The target is a translation initiation inhibitor from Hexamitidae.

Target sequence: MPTPTFLVCPDVVKFENVGQIAVVNGMVYLGGSVGIDKSGTLHKTLEEQTRQTFDNIRKCLEYANSGLDCIVSLNIFLSTSLSDSEEARFNELYREVFCTPATRPCRCCVRAQLQEGLLVEVVNVVAAQK

Starting nanobody, numbered sequentially along the chain: QVQLQESGGGLVQAGGSLRLSCTYSGQNVIPVVVGWFRQAPGKERETVATINFFGRSTQYADAVKGRFTISRDNAKDTVYLEMNSLKPEDTAVYYCASPKLGGGSLDYKNWGQGTQVTVSS

Predicted structure:
């Protein structure tokens, strides 16, 4: 039975109860990612949280010899507090991160009641190693 | 950088109460973990209480359990320390601080200036 290797990227926030990066059989699995930076702060705006979330994902994937272009699938939780125009703005930012339509990751996006202050959480990121 | 500012210190009789406030400002951000610390004359700085972003995960030093309560109100950008049943040994300068969280270590490098609490017998 293959046993995953767990890594911790020093430039990305690590939460006590959450494995940050797991590698097994050439695949990378990330813990839930949010817009908290390594200095321990959360920006209050959707745009800043979204950009920080994907920057954290990118750094974790690169630390595991992967990248944003290697993502197979991910799930997105958007706060129930967001308006339709804010969701549209999130999707504009998302398309900047994944700018090639033909290779965008498999995706599920839902609304959820996130912990207070969180506007976006990206979960179940699975990527291939390079 | 998030800036931290303590207030609410003062002179109080033993058995009395005070509420300290730690207001954070700058860059439109919320510090995810905030701690209260204290340093009495001639002693090392010690942890008093910590609170995470959600306000439900708190830790207290044994010497203050049951007497002190840490809480936060992110709408007011403030973390509180409610101090009840104060004793002369609680006399200290009280600081709030937030840690870096990169790589999983708590590294408290962002400190307020401190507020004096003096408990007379």
């Amino acid at each position: 039975m293959p046993t995953p290797t767990f890594l911790v990227c020093p430039d990305v926030v690590k939460f006590e109860n959450v494995g940050q990066i797991a590698v097994v059989n050439g695949m990378v699995y990330l813990g839930g990612s949010v817009g908290i930076d390594k200095s321990g702060t959360l920006h209050k705006t959707l745009e800043e949280q979204t950009r920080q979330t994907f920057d954290n994902i990118r750094k974790c994937l690169e630390y595991a010899n992967s990248g944003l272009d290697c993502i197979v699938s991910l799930n997105i939780f958007l706060s129930t507090s967001l308006s339709d125009s804010e969701e549209a703005r999130f999707n504009e930012l998302y398309r900047e991160v994944f700018c090639t339509p033909a290779t965008r990751p498999c995706r599920c996006c839902v609304r959820a009641q996130l912990q207070e202050g969180l506007l976006v959480e990206v979960v179940n990121v699975v990527a291939a190693q390079k | 950088q998030v800036q931290l500012q303590e207030s609410g210190g003062g002179l109080v009789q033993a058995g009395g109460s005070l509420r300290l406030s730690c207001t954070y400002s700058g860059q439109n951000v919320i510090p995810v973990v905030v701690g209260w610390f204290r340093q009495a004359p001639g002693k090392e700085r010690e942890t008093v209480a910590t609170i995470n972003f959600f306000g439900r995960s708190t830790q207290y030093a044994d010497a203050v359990k049951g007497r002190f309560t840490i809480s936060r109100d992110n709408a007011k950008d403030t973390v509180y320390l409610e101090m009840n049943s104060l004793k002369p040994e609680d006399t200290a300068v009280y600081y709030c601080a937030s840690p870096k969280l990169g790589g999983g270590s708590l590294d408290y490098k962002n400190w307020g200036q401190g507020t004096q609490v003096t408990v007379s017998s």

All structures and binding effects described here are computed predictions rather than measurements.

## Variant 1: Lys100→Glu

The Lys100→Glu variant is predicted to bind the target better. This CDR3 position rests against target Ser39 with either side chain, so the contacts do not explain the gain, although a negative charge may suit nearby target Lys38. The variant becomes the incumbent, the design on which further mutations are made.

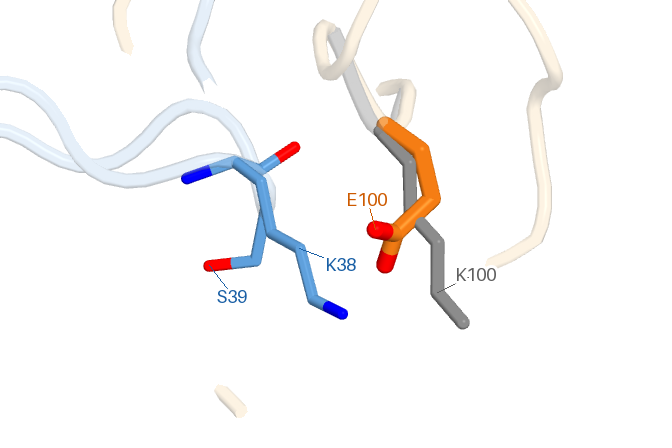
Lys100→Glu beside target Lys38 and Ser39, with the old side chain gray, the new one orange and target residues blue. The close-ups each come from a single predicted structure, whose polar contacts are dashed; the description keeps to bonds found in a majority of the models.

## Variant 2: Leu101→Tyr

Per the model, Leu101→Tyr sharply lowers affinity. In CDR3, Leu101 packs against target Val13 and Gly40 and forms backbone hydrogen bonds with target Lys14 and Lys38. The variant cannot be placed reliably, suggesting that a bulky ring does not fit there. Leucine stays.

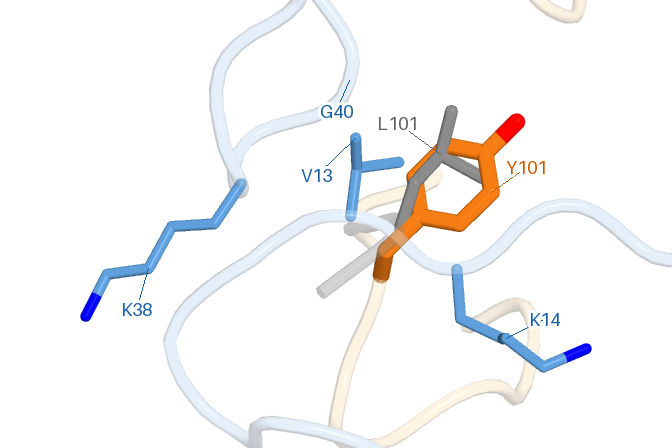
Leu101→Tyr with target Val13, Lys14, Lys38 and Gly40.

## Variant 3: Phe53→Trp/Phe54→Leu

Following Phe53→Trp/Phe54→Leu in CDR2, the nanobody is expected to bind about as strongly as before. Position 53 trades packing against target Leu42, Glu116 and Gly117 for Ile36 and Leu118, and adds a hydrogen bond to the Glu116 backbone. Position 54 keeps target Gln115 and gains Glu116 but loses Phe15 and Leu118. Gains and losses may cancel, and the incumbent stands.

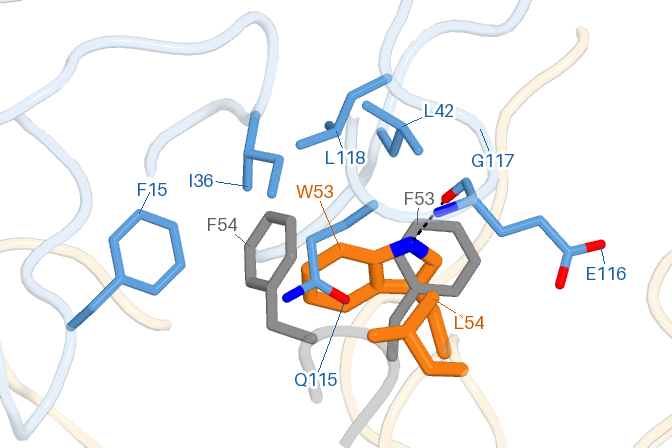
Phe53→Trp/Phe54→Leu with target Phe15, Ile36, Leu42 and Gln115 through Leu118.

## Variant 4: Pro31→Ile/Phe53→Trp

The Pro31→Ile/Phe53→Trp variant binds better in the prediction. Position 31, in CDR1, only grazes target Gly40 with either residue. Trp53 again reaches target Ile36 and Leu118 and bonds to the Glu116 backbone. Its indole NH, a donor that phenylalanine lacks, plausibly helps, but this variant does not separate the two mutations. Both are carried forward.

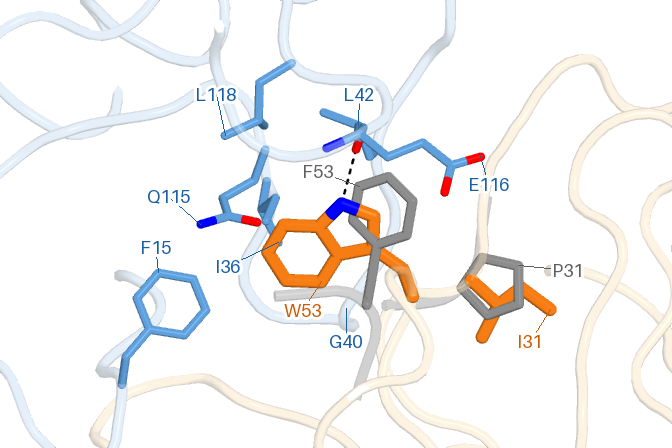
Pro31→Ile/Phe53→Trp with target residues including Ile36, Gly40, Glu116 and Leu118.

## Variant 5: Asn28→Glu/Val32→Gln

According to the model, Asn28→Glu/Val32→Gln greatly reduces affinity. In the incumbent's CDR1, Asn28 lies against target Lys44 and Val32 against target Ile36 and Gly40, with backbone hydrogen bonds to Lys44 and Gly40. No dependable complex emerges for the variant. A longer, polar glutamine may be unsuited to the surface at Ile36, though either mutation could be responsible. Neither is kept.

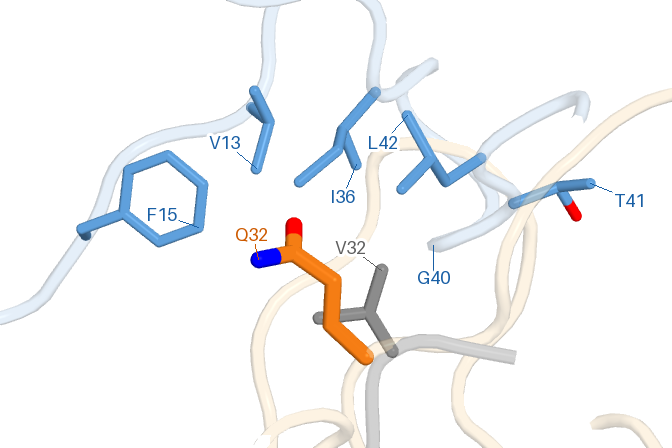
Val32→Gln laid onto the incumbent's pose, near target Ile36, Gly40 and Thr41.

## Variant 6: Asn28→Gln/Gly102→Pro

After Asn28→Gln/Gly102→Pro, predicted binding is much weaker. Gln28 retains the backbone bond to target Lys44 but not the packing. In CDR3, Pro102 forfeits the backbone bond to target Lys38, while Glu100 leaves target Ser39 and Gly103 loses its bond to target Pro10. Proline, rigid and lacking an amide hydrogen, may distort the loop. The incumbent is unchanged.

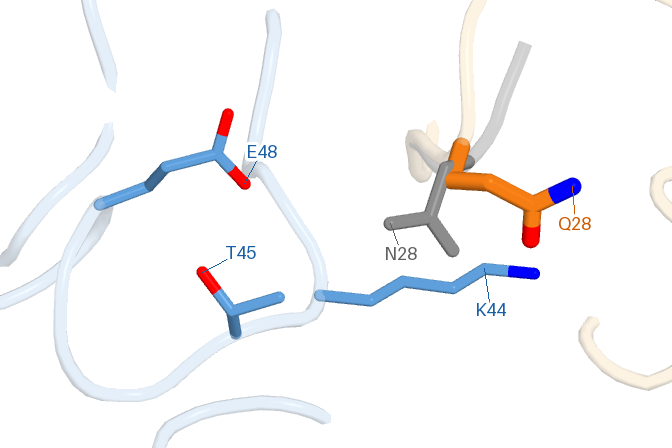
Asn28→Gln with target Lys44, Thr45 and Glu48.

## Variant 7: Ile30→Thr/Gly104→Ile

The Ile30→Thr/Gly104→Ile variant is computed to bind far worse and is dropped. In CDR1, the smaller, polar Thr30 preserves the backbone bond to target Leu42 but gives up packing against Leu42 and Lys44. In CDR3, position 104 skims target Val8 instead of Lys14, and neighbouring Gly103 loses its backbone bonds to target Pro10 and Val12. Either loop could account for the decline.

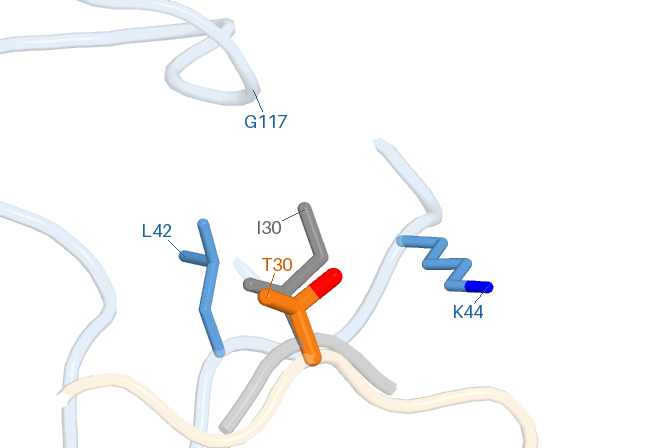
Ile30→Thr with target Leu42, Lys44 and Gly117.

## Variant 8: Pro99→Phe

Per the model, Pro99→Phe lowers affinity substantially. Both residues make only marginal contact with target Ser39 and Gly40. Elsewhere, binder Val32 gains packing against target Thr41, but Gly103 loses its backbone bond to target Pro10. Pro99 may therefore act indirectly by shaping CDR3, and it is retained.

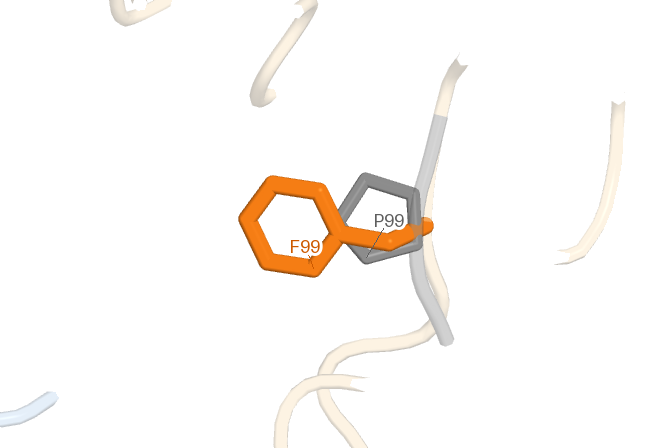
Pro99→Phe, with no target residue close enough to be drawn.

## Variant 9: Phe54→Leu/Gly55→Thr

Following Phe54→Leu/Gly55→Thr, the nanobody is predicted to bind more strongly. Position 54 moves from target Gln115 to Phe15, a natural hydrophobic partner for leucine, and the backbone of binder Trp53 gains a hydrogen bond to Gln115. Position 55 has no persistent target contact before or after, though threonine could restrain CDR2. The contributions are not separable, and both mutations enter the incumbent.

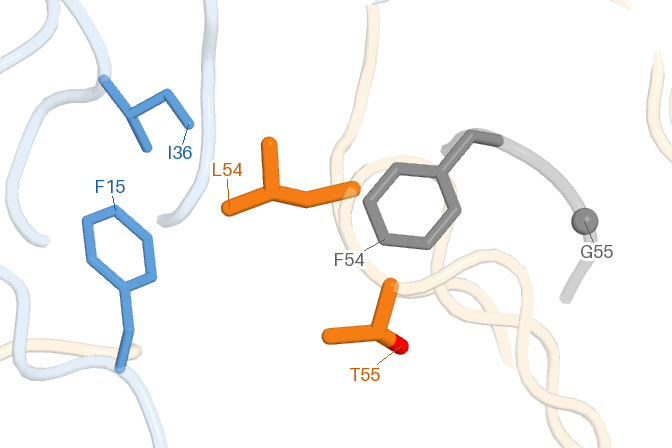
Phe54→Leu/Gly55→Thr near target Phe15 and Ile36, with the old binder laid onto the new pose.

## Variant 10: Arg56→Tyr/Leu101→Pro

The Arg56→Tyr/Leu101→Pro variant is expected to bind far worse and is set aside. In CDR2, Tyr56 maintains arginine's hydrogen bond to target Gln115. Pro101 loses leucine's packing and backbone bonds, merely brushing target Ser39 and Thr41, which may be why the nanobody shifts. New contacts form with target Lys44, Gly117 and Ile36, but binder Asn28, Val32 and Trp53 all lose interactions, including the Val32 backbone bond to target Gly40.

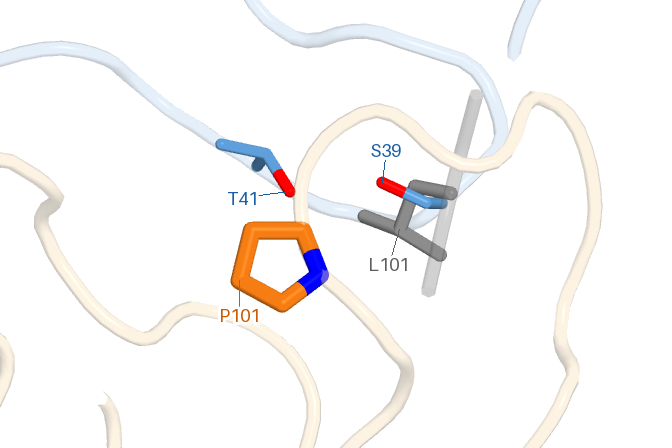
Leu101→Pro near target Ser39 and Thr41, with the old binder laid onto the new pose.

## Variant 11: Ile30→Val/Gly104→Glu

In the model, Ile30→Val/Gly104→Glu sharply reduces affinity. The shorter Val30 still touches target Lys44 and bonds to the Leu42 backbone, but no longer packs against Leu42. Glu104 grazes target Val8 rather than Lys14. Binder Trp53 also disengages from target Gln115, and Glu100 from target Ser39, suggesting a disturbance that spreads beyond the mutated sites. The incumbent stands.

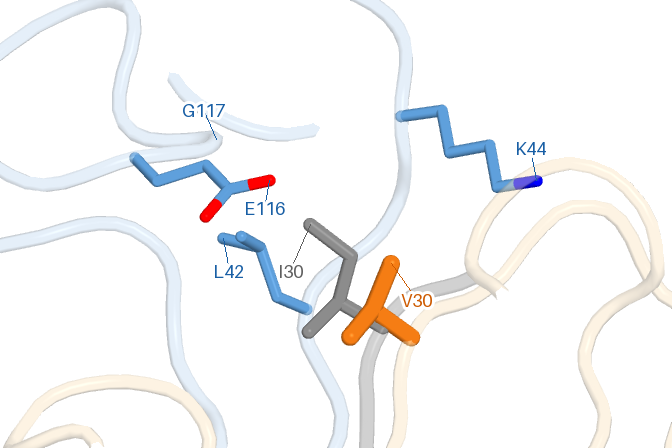
Ile30→Val with target Leu42, Lys44, Glu116 and Gly117.

## Variant 12: Gly103→Pro/Gly104→Leu

With Gly103→Pro/Gly104→Leu, modelled binding is weaker. Pro103 packs against target Val8 and Pro10 in place of glycine's backbone bonds to Pro10 and Val12, and Leu104 finds no lasting partner. Binder Glu100 loses target Ser39, and Gly102 its bond to target Lys38. The new packing apparently cannot replace the backbone pairing, and both glycines stay.

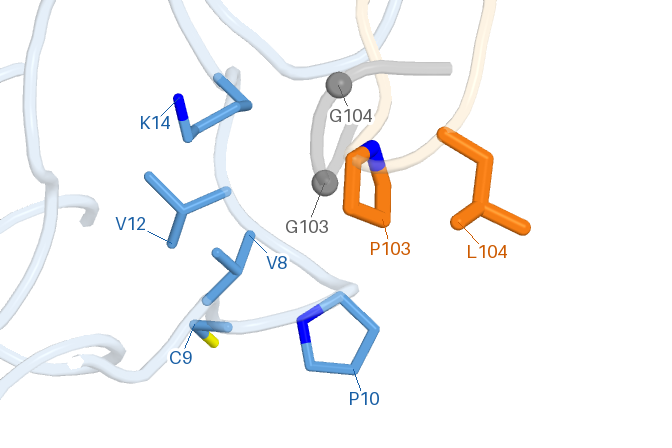
Gly103→Pro/Gly104→Leu with target Val8, Cys9, Pro10, Val12 and Lys14.

## Variant 13: Ile30→Met/Gly104→Ala

The Ile30→Met/Gly104→Ala variant is predicted to bind much worse and is not kept. Met30 holds target Leu42 but not Lys44, and Ala104 makes no stable contact. Although binder Asn74 gains a hydrogen bond to target Glu116, Trp53 loses its bond to target Gln115 and its packing against Leu118, and Gly103 its bond to target Pro10. Even a methyl group at 104 may hinder CDR3, but Met30 could equally be the cause.

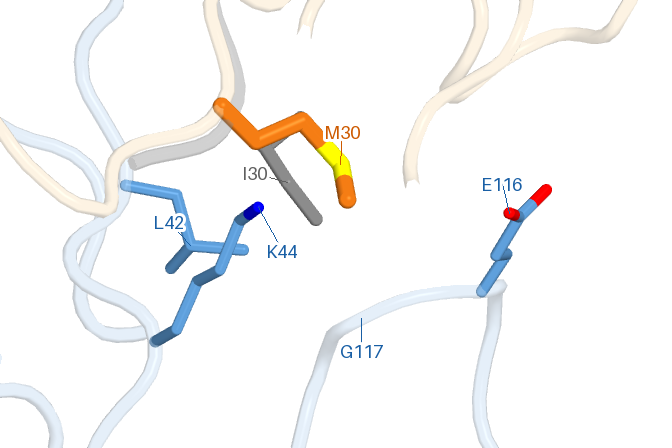
Ile30→Met with target Leu42, Lys44, Glu116 and Gly117.

## Variant 14: Asn52→Arg/Leu101→Phe

Per the model, Asn52→Arg/Leu101→Phe greatly lowers affinity, leaving no trustworthy binding arrangement. In the incumbent, CDR2 Asn52 has no consistent target contact, whereas Leu101 sits against target Val13 and Gly40. The result echoes Leu101→Tyr and fits a site too tight for aromatic rings, although Arg52 may contribute. Neither mutation is adopted.

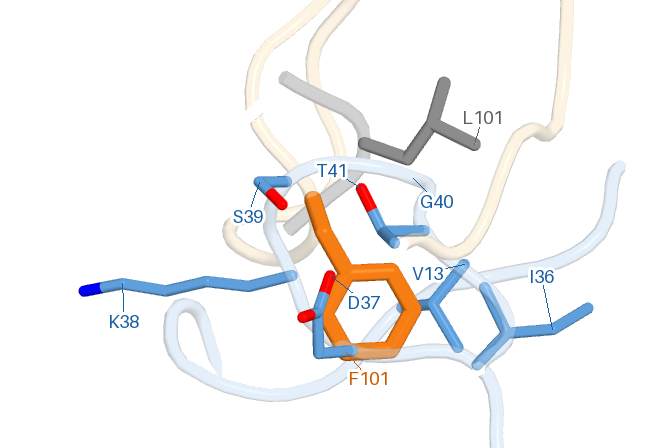
Leu101→Phe laid onto the incumbent's pose, with target Val13 and Ile36 through Thr41.

## Variant 15: Arg56→Asn

Following Arg56→Asn, the nanobody is expected to bind about as strongly as before. The shorter asparagine scarcely reaches target Gln115, and arginine's hydrogen bond is lost. That bond therefore seems to contribute little, perhaps because water can replace it. The incumbent keeps Arg56.

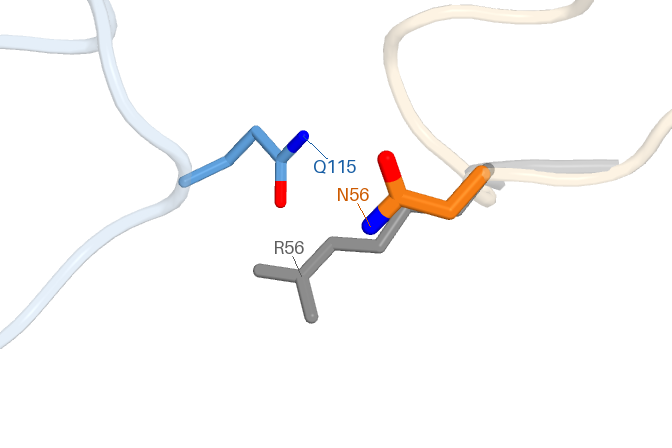
Arg56→Asn with target Gln115.

## Variant 16: Ile31→Arg/Glu100→Arg

The Ile31→Arg/Glu100→Arg variant is computed to bind far worse and is discarded. In the incumbent, Ile31 lightly touches target Gly40 and Glu100 rests on target Ser39, but the variant's placement is too uncertain to compare contacts. Added positive charge near target Lys38 may be unfavourable, consistent with the gain from Lys100→Glu, though arginine's bulk could also matter.

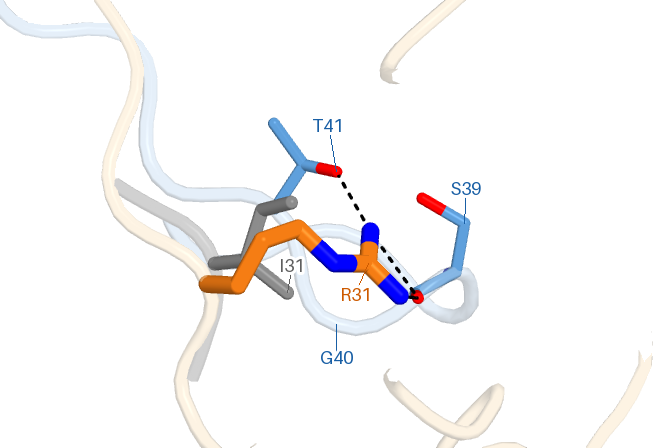
Ile31→Arg with target Ser39, Gly40 and Thr41.

## Variant 17: Trp53→Phe

According to the model, Trp53→Phe sharply lowers affinity. Trp53 lies against target Leu42 and the loop from Gln115 to Leu118, with hydrogen bonds to Gln115 and the Glu116 backbone. Phenylalanine yields no reliable complex, suggesting that the larger ring and its NH matter. Earlier designs accommodated Phe53, so this dependence may reflect the mutations acquired since. Tryptophan stays.

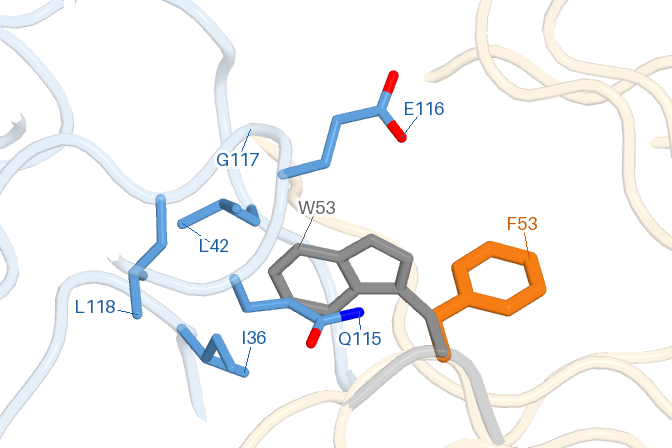
Trp53→Phe laid onto the incumbent's pose, with target Ile36, Leu42 and Gln115 through Leu118.

## Final design and target preferences

The best design overall is variant 9, which carries Pro31→Ile/Phe53→Trp/Phe54→Leu/Gly55→Thr/Lys100→Glu. It is predicted to bind far better than the starting nanobody, and its interface is modelled with confidence.

Final sequence: QVQLQESGGGLVQAGGSLRLSCTYSGQNVIIVVVGWFRQAPGKERETVATINWLTRSTQYADAVKGRFTISRDNAKDTVYLEMNSLKPEDTAVYYCASPELGGGSLDYKNWGQGTQVTVSS

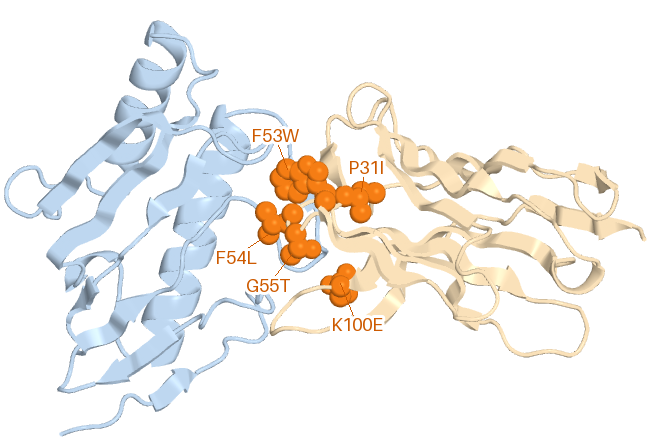
The final complex, with the target pale blue, the binder pale orange and side chains that differ from the start as orange spheres.

The predictions favour a binder that pairs its backbone with the target's. In CDR1, Asn28, Ile30 and Val32 bond to target Lys44, Leu42 and Gly40, respectively, with branched hydrophobic side chains at 30 and 32 supplying packing, and framework Asp77 forming a salt bridge to Lys44. In CDR3, Leu101, Gly102 and Gly103 together bond to target Pro10, Val12, Lys14 and Lys38.

Among side chains, the predictions favour tryptophan at binder position 53 against the target's Gln115 to Leu118 loop, leucine at 101 against target Val13, glutamate over lysine at 100, and proline over phenylalanine at 99. Leu54, which meets target Phe15, is supported only in combination with other mutations, as are Ile31 and Thr55, while position 56 tolerates asparagine.

They disfavour aromatic residues or proline at 101, positive charge at 100, and replacement of the glycines from 102 to 104 or of Asn28, Ile30 and Val32. These glycines and CDR1 residues were changed only in double mutants, so their individual importance remains an inference.